# A nanobody against the glycine cleavage system H protein

How does a binder cover exposed hydrophobic side chains when charged ones lie right beside them? This site on the bacterial glycine cleavage system H protein mixes valines, alanines and a phenylalanine with acidic residues and a lysine, mostly on strands and loops. Burying nonpolar surface is usually favorable, but taking water away from a charge has a cost.

All structures and outcomes here are computed, so they are plausible predictions that no experiment has checked.

Target sequence: MKYTEEHEWLLPDGDDLITVGITSHAAEQLGDVVFVELPEVGTEVSKDDEIVVIESVKAASDILAPLDGEIVEVNEALVDNPGKINDDPQGDAWFFKIKPADLSPMDDYMDDAGYKAFIS

Starting nanobody: QVQLQESGGGLVQPGGSLRLSCAASGFTSSRDILSWVRQAPGEGREWVSYIYLPTGYIYYADSVKGRFTIARDNVKNTLYLLMDSLKSDDTAVYYCARIRFYRSPSGRREAEVVWGQGTQVTVSS

This is the structural model for those sequences.
Amino acid sequence: MKYTEEHEWLLPDGDDLITVGITSHAAEQLGDVVFVELPEVGTEVSKDDEIVVIESVKAASDILAPLDGEIVEVNEALVDNPGKINDDPQGDAWFFKIKPADLSPMDDYMDDAGYKAFIS
Amino acid sequence: QVQLQESGGGLVQPGGSLRLSCAASGFTSSRDILSWVRQAPGEGREWVSYIYLPTGYIYYADSVKGRFTIARDNVKNTLYLLMDSLKSDDTAVYYCARIRFYRSPSGRREAEVVWGQGTQVTVSS
């Protein structure tokens, strides 16, 4: 599993897909999540595009595309139950799956130890 | 220009009651969150209660659940916090807050947060 400086977790899950969510650290910083807007399946994105909107009791925030690619699946359950993000951010509350144009940028992201050092 | 003004704070004995009011123009957005937030000396801010207007969902912190009630009057544009069974631990400055979500001209979703100036609640044994 890889992590971004934007507090995203990135999990390669076979078939050249990457599953993306936010870390428990990010979910705690946001507070209670009340609304999520997900991208459309089939959307082509570039790195750093704003593709998910999260609204919480404290703020509005975005999830940025971690690499170039195509959105192939989204977790529609989050639309009806945004609070799942606070309950299980690194499990059931994944946001989307992306088919990247190139997997090589994954090598530049942090591992578990690097991320723990980053947020400490 | 939106302003929030709290009132109803004061000195009360333990077990007493207070009603805080927050007068505001501009409670017109169906996407707003209306909150009561408190800050005790030397501590961070604690979200005591809020209403998420799109659904009407109401939250209470565990520390106040069963003792505090949030309510609003849409005609008067006023948010209330009814506080019963007050304890010394409830001593704090109480703020009314509004977060309004909107889409900027660039299409980005953003939030506007407005805070009142606060009202002091002191529970003295």
């Amino acid at each position: 599993m890889k992590y971004t400086e934007e507090h995203e977790w990135l999990l390669p899950d076979g078939d050249d897909l990457i599953t993306v969510g936010i870390t428990s650290h990010a979910a705690e910083q946001l507070g209670d999540v009340v609304f999520v807007e997900l991208p459309e399946v089939g959307t082509e994105v570039s790195k750093d595009d704003e593709i998910v909107v999260i609204e919480s009791v404290k703020a509005a925030s975005d999830i940025l595309a971690p690499l170039d690619g195509e959105i192939v699946e989204v977790n529609e359950a989050l639309v009806d139950n945004p609070g799942k993000i606070n309950d299980d951010p690194q499990g059931d509350a994944w946001f989307f799956k992306i088919k990247p144009a190139d997997l090589s940028p994954m090598d530049d992201y942090m591992d578990d130890a690097g991320y723990k050092a980053f947020i400490s | 220009q939106v302003q929030l003004q709290e009132s109803g704070g004061g000195l009360v004995q333990p077990g007493g009651s207070l009603r805080l009011s927050c007068a505001a123009s501009g409670f017109t957005s169906s996407r707003d969150i209306l909150s009561w937030v408190r800050q005790a000396p030397g501590e961070g801010r604690e979200w005591v209660s809020y209403i998420y207007l799109p659904t009407g969902y109401i939250y209470y912190a565990d520390s106040v659940k069963g003792r505090f009630t949030i309510a609003r009057d849409n005609v008067k544009n006023t948010l209330y916090l009814l506080m019963d069974s007050l304890k010394s631990d409830d001593t704090a400055v109480y703020y009314c807050a509004r977060i309004r979500f909107y889409r900027s001209p660039s299409g980005r979703r953003e939030a506007e947060v407005v805070w009142g100036q606060g009202t002091q609640v002191t529970v003295s044994s």

Numbering runs sequentially along each chain and follows no antibody scheme. Each mutant is compared with the parent sequence, meaning the best design up to that point.

## CDR1 and CDR3

What does I33L do in CDR1? The mutant ranks far better and becomes the parent sequence. The starting nanobody has no reliable placement on the target, whereas this one docks with Leu33 against the target's Val34 and Val57. Leucine and isoleucine are equally large but branch at different carbons, so the gain probably comes from shape.

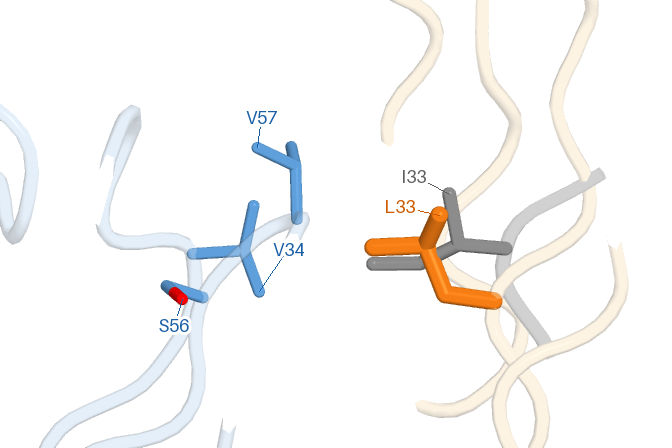
I33L beside target Val34, Ser56 and Val57, with the old side chain in gray, the new one in orange and target residues in blue. These views use one predicted model apiece and draw its polar contacts as dashes; the description keeps to bonds found in a majority of the models.

How does F101K in CDR3 fare? Predicted affinity decreases sharply. The parent's Phe101 rests against target Glu55 and Ala60, and with lysine the nanobody has no dependable binding position. Although lysine could in principle pair with glutamate, it seems a poor substitute for a broad, uncharged ring here.

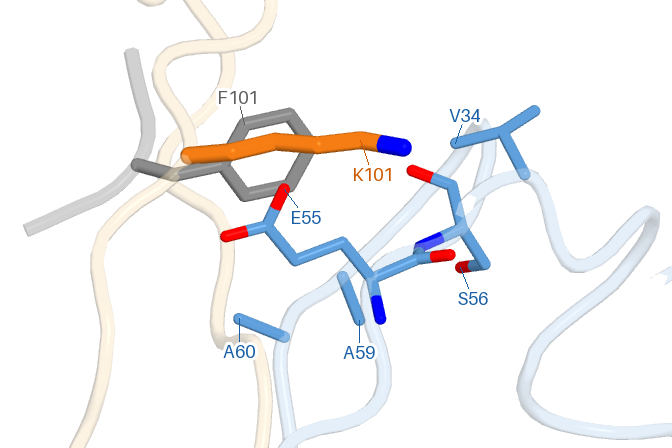
F101K laid onto the parent's pose, near target Glu55, Ser56 and Ala60.

What happens when CDR3 takes I99D and G107Y together? This mutant ranks far worse. In the parent, Ile99 lies against target Val57 and Lys58, while Gly107 only grazes target Glu50. The mutant cannot be placed with confidence. Burying a charge beside valine could be costly, as could losing a flexible glycine, but the effects cannot be separated.

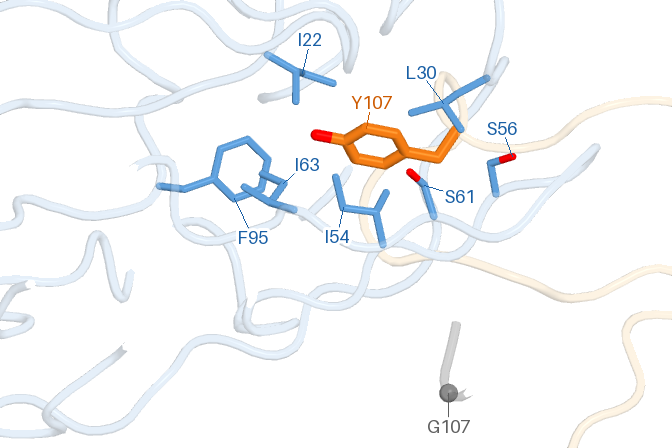
G107Y laid onto the parent's pose, with target residues including Ile54, Ser61 and Ile63.

## Along the target's strands and loops

What about P54Y in CDR2 combined with R109L in CDR3? Predicted affinity increases, and both mutations are carried forward. Pro54 has no consistent partner, but Tyr54 reaches target Phe35. Arg109 touches target Val53 and Ala60 and forms a salt bridge with Glu55; Leu109 gives up that bridge and lies along target Ala60, Ser61 and Asp62.

Elsewhere in the binder, Thr55 meets target Phe35, Tyr57 meets target Val34 and Arg103 pairs with target Asp62, while Ile99 leaves target Lys58. Broader nonpolar coverage may explain the gain, though this comparison cannot credit either mutation alone.

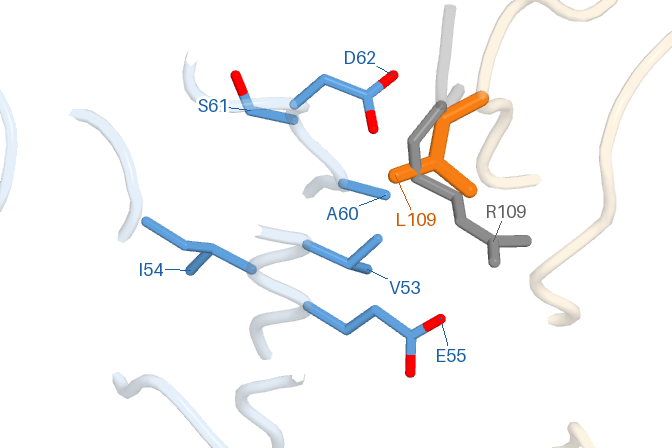
R109L beside target Val53, Glu55, Ala60, Ser61 and Asp62.

Where does Y50H in CDR2 rank? It ranks far worse than the parent sequence. Tyr50 hydrogen-bonds to target Asp32 and fits against Asp32, Val34 and Val57, but the histidine mutant finds no convincing placement. The shorter, more polar ring probably cannot cover the valines while also reaching the acid.

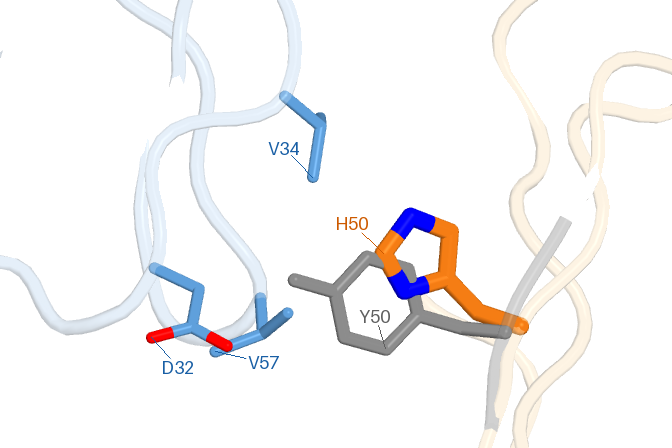
Y50H laid onto the parent's pose, near target Asp32, Val34 and Val57.

What is the effect of I99T in CDR3? The mutant ranks better and takes over as the parent sequence. Thr99 keeps isoleucine's contact with target Val57 and adds a hydrogen bond to that residue's backbone. The binder's Phe101 also gains contact with target Ser56. Threonine appears to suit this spot by offering a methyl group for packing and a hydroxyl for the backbone.

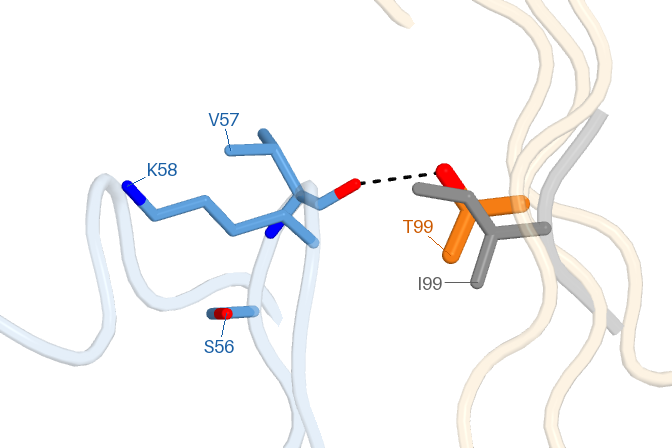
I99T beside target Ser56, Val57 and Lys58.

## CDR2 around the target's Val34

How does Y57L affect the design? Predicted affinity is essentially unchanged, and the parent keeps Tyr57. The tyrosine touches target Val34 and Pro82, while leucine touches only Val34. This suggests that reaching Pro82 adds little.

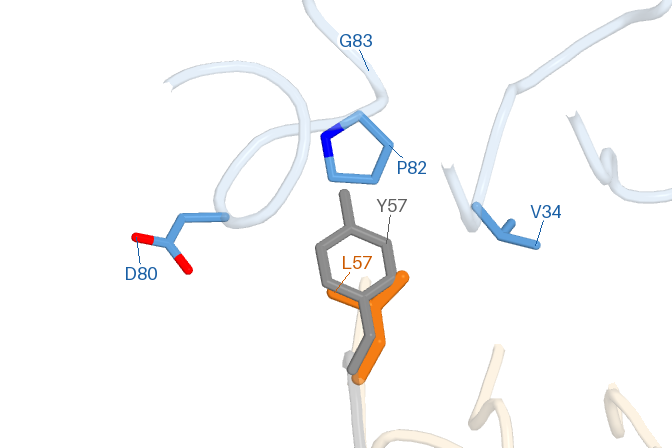
Y57L with target Val34, Asp80, Pro82 and Gly83.

What follows from Y52V in the same loop? Predicted affinity decreases. Tyr52 covers target Val34 and Phe35 and hydrogen-bonds to Glu55, whereas valine retains only Val34. The binder's Tyr54 picks up a hydrogen bond to target Glu55, but Tyr57 loses target Val34 and Pro82, and Phe101 loses target Ser56. The replacement bond apparently does not make up for the lost packing.

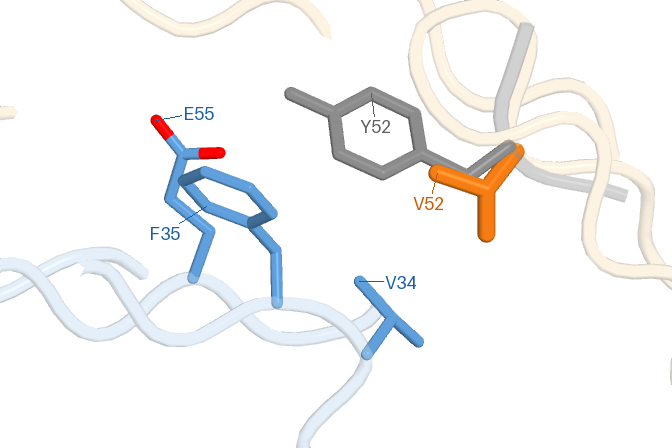
Y52V beside target Val34, Phe35 and Glu55.

And Y57T? It ranks about level with the parent sequence and is not kept. Thr57 has no lasting contact with the target, and the binder's Tyr50 stops packing against target Asp32. Meanwhile the binder's Tyr59 settles against target Val34 and hydrogen-bonds to its backbone, which may compensate.

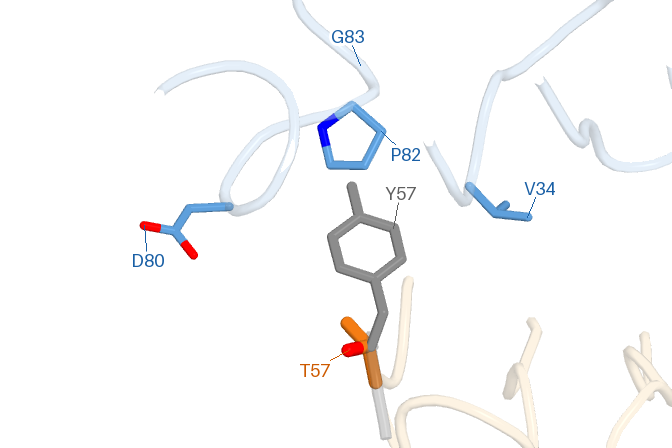
Y57T with target Val34, Asp80, Pro82 and Gly83.

## CDR3 and neighboring contacts

What does T99F do? Predicted affinity decreases by a large margin. Phe99 touches target Val57 and Lys58 but cannot make threonine's hydrogen bond. The binder's Tyr57, Phe101 and Ala111 also lose target Pro82, Ser56 and Ala59, respectively. Since isoleucine lacks the same bond at a smaller apparent cost, the ring's bulk probably disturbs the surrounding fit.

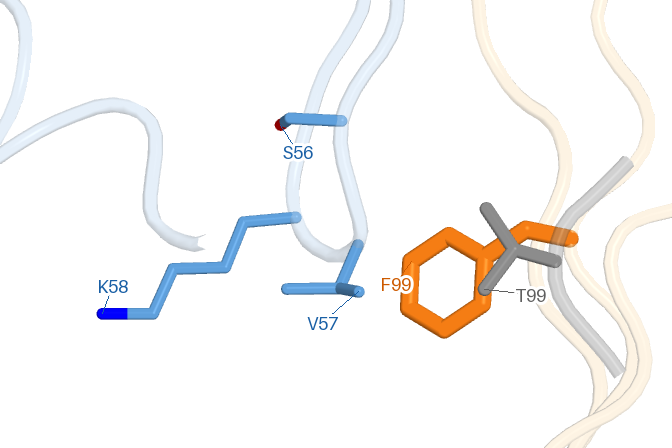
T99F beside target Ser56, Val57 and Lys58.

How does L109Y compare with the parent sequence? It ranks worse. In this parent, Leu109 lies against target Val53, Ala60 and Ser61. Tyrosine keeps Val53 and Ala60 but trades Ser61 for packing and a hydrogen bond with target Glu55, and the binder's Tyr57 slips off target Pro82. That glutamate already has partners in the binder, so another may be worth less than leucine's fit.

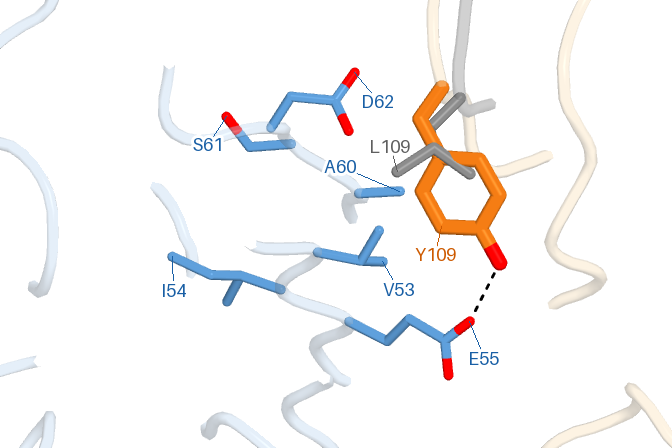
L109Y beside target Val53, Glu55, Ala60 and Ser61.

What if Y57F in CDR2 is paired with V113I in CDR3? The ranking hardly moves, and neither mutation is carried forward. Phe57 holds on to target Val34 but not Pro82. Val113 rests against target Lys58, whereas Ile113 just brushes target Val57. Both positions seem to tolerate conservative changes, unless opposing effects cancel.

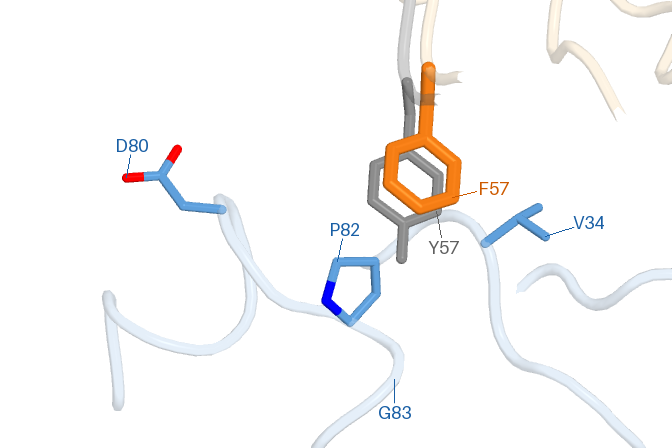
Y57F with target Val34, Asp80, Pro82 and Gly83.

Where does F101S leave the design? The mutant ranks worse. Serine still touches target Glu55 but lacks the ring's contacts with Ser56 and Ala60. Taken with the lysine mutant, this suggests that position 101 needs a broad nonpolar surface to span these target residues.

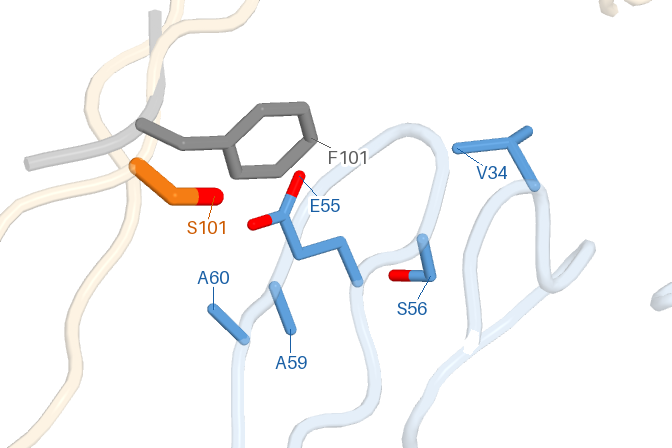
F101S beside target Glu55, Ser56 and Ala60.

## Around the target's acidic residues

What comes of R31K in CDR1? Predicted affinity stays about the same, so Arg31 remains. Either side chain forms a salt bridge with target Glu55, which suggests that the exact shape of the positive group matters little.

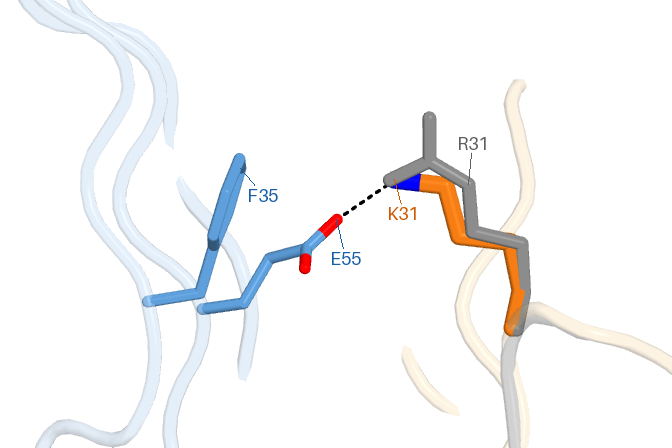
R31K beside target Phe35 and Glu55.

How does L109R, a return to the starting residue in CDR3, turn out? Predicted affinity decreases. Arginine keeps target Val53 and Ala60, forms salt bridges with Glu37 and Glu55, and makes a backbone hydrogen bond to Asp62. However, contact with target Ser61 disappears, as does the bridge from the binder's Arg103 to target Asp62. The new charge pairs may not repay those losses and the cost of shedding water. This single mutation shows that leucine is favored over arginine in the current parent.

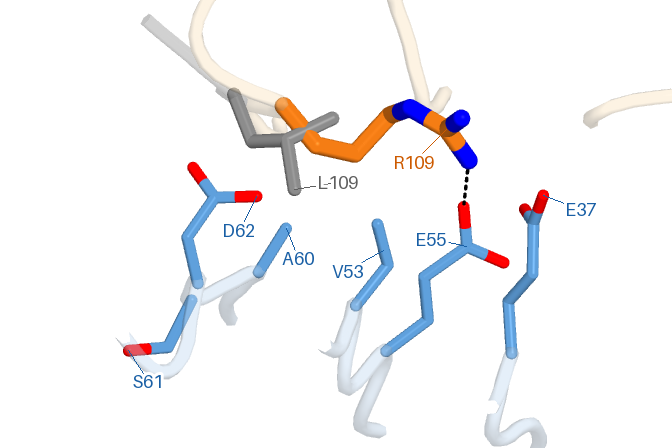
L109R beside target Glu37, Val53, Glu55, Ala60 and Asp62.

What does T55E change in CDR2? The mutant ranks worse. The new glutamate touches target Phe35 as threonine does, but the binder's Tyr54 loses Phe35 and its Tyr57 loses target Pro82. A longer, negative side chain may unsettle the loop as it faces this acidic target.

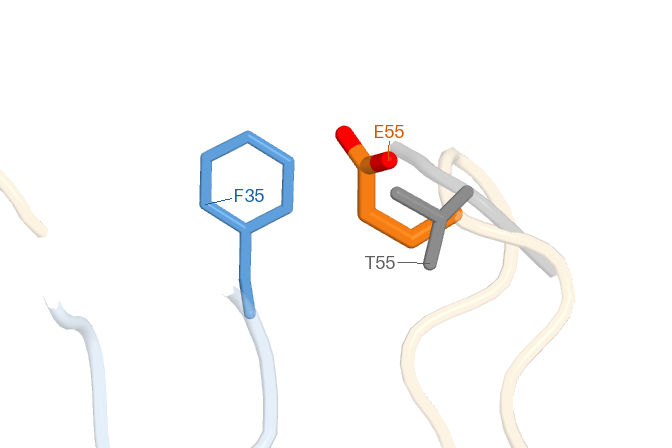
T55E beside target Phe35.

How do R31K in CDR1 and Y50P in CDR2 fare together? They rank far worse. The parent's Arg31 pairs with target Glu55, and its Tyr50 engages target Asp32, Val34 and Val57, but the mutant has no trustworthy docked arrangement. Because R31K alone is about neutral, Y50P is the likely cause. Proline removes the aromatic ring and its hydroxyl, and may also distort the backbone.

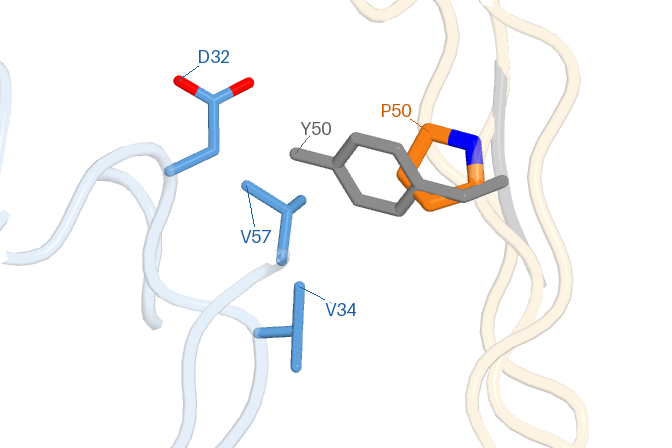
Y50P laid onto the parent's pose, near target Asp32, Val34 and Val57.

## The whole interface

The best design of the series carries I33L, P54Y, I99T and R109L. It ranks far better than the starting nanobody, and its interface is predicted with confidence.

Final nanobody: QVQLQESGGGLVQPGGSLRLSCAASGFTSSRDLLSWVRQAPGEGREWVSYIYLYTGYIYYADSVKGRFTIARDNVKNTLYLLMDSLKSDDTAVYYCARTRFYRSPSGRLEAEVVWGQGTQVTVSS

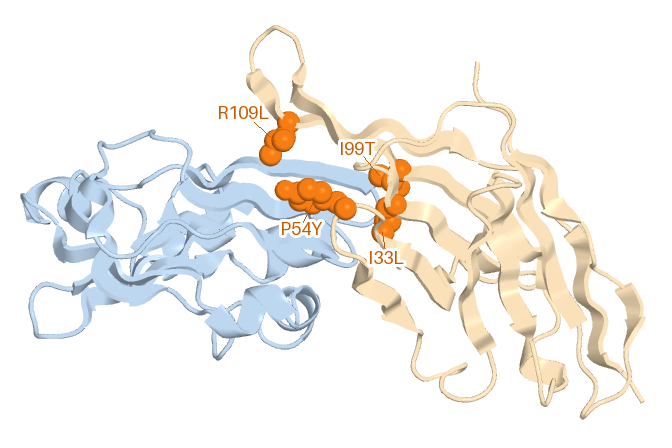
The final complex, with the target in pale blue, the binder in pale orange and side chains that differ from the start as orange spheres.

What does this target want from a binder? The predictions favor close nonpolar coverage of its Val34, Phe35 and Val57, with hydrogen bonds alongside. On the binder, that means leucine at 33 and tyrosines at 50 and 52, whose hydroxyls can reach target Asp32 and Glu55. The binder's Tyr54 and Thr55 add cover over target Phe35, and framework Trp47 touches target Val57.

In CDR3, the predictions favor a compact hydrogen-bonding threonine at 99, a phenylalanine ring at 101 and leucine at 109, with Arg103 pairing with target Glu50 and Asp62. Binder position 57 accepts varied side chains, and 31 takes either arginine or lysine.

The predictions argue against shrinking the binder's aromatic residues at 50, 52 and 101, adding bulk at 99, or placing lysine at 101 or glutamate at 55. They also disfavor trading Leu109 for tyrosine or arginine, even though each brings new polar contacts.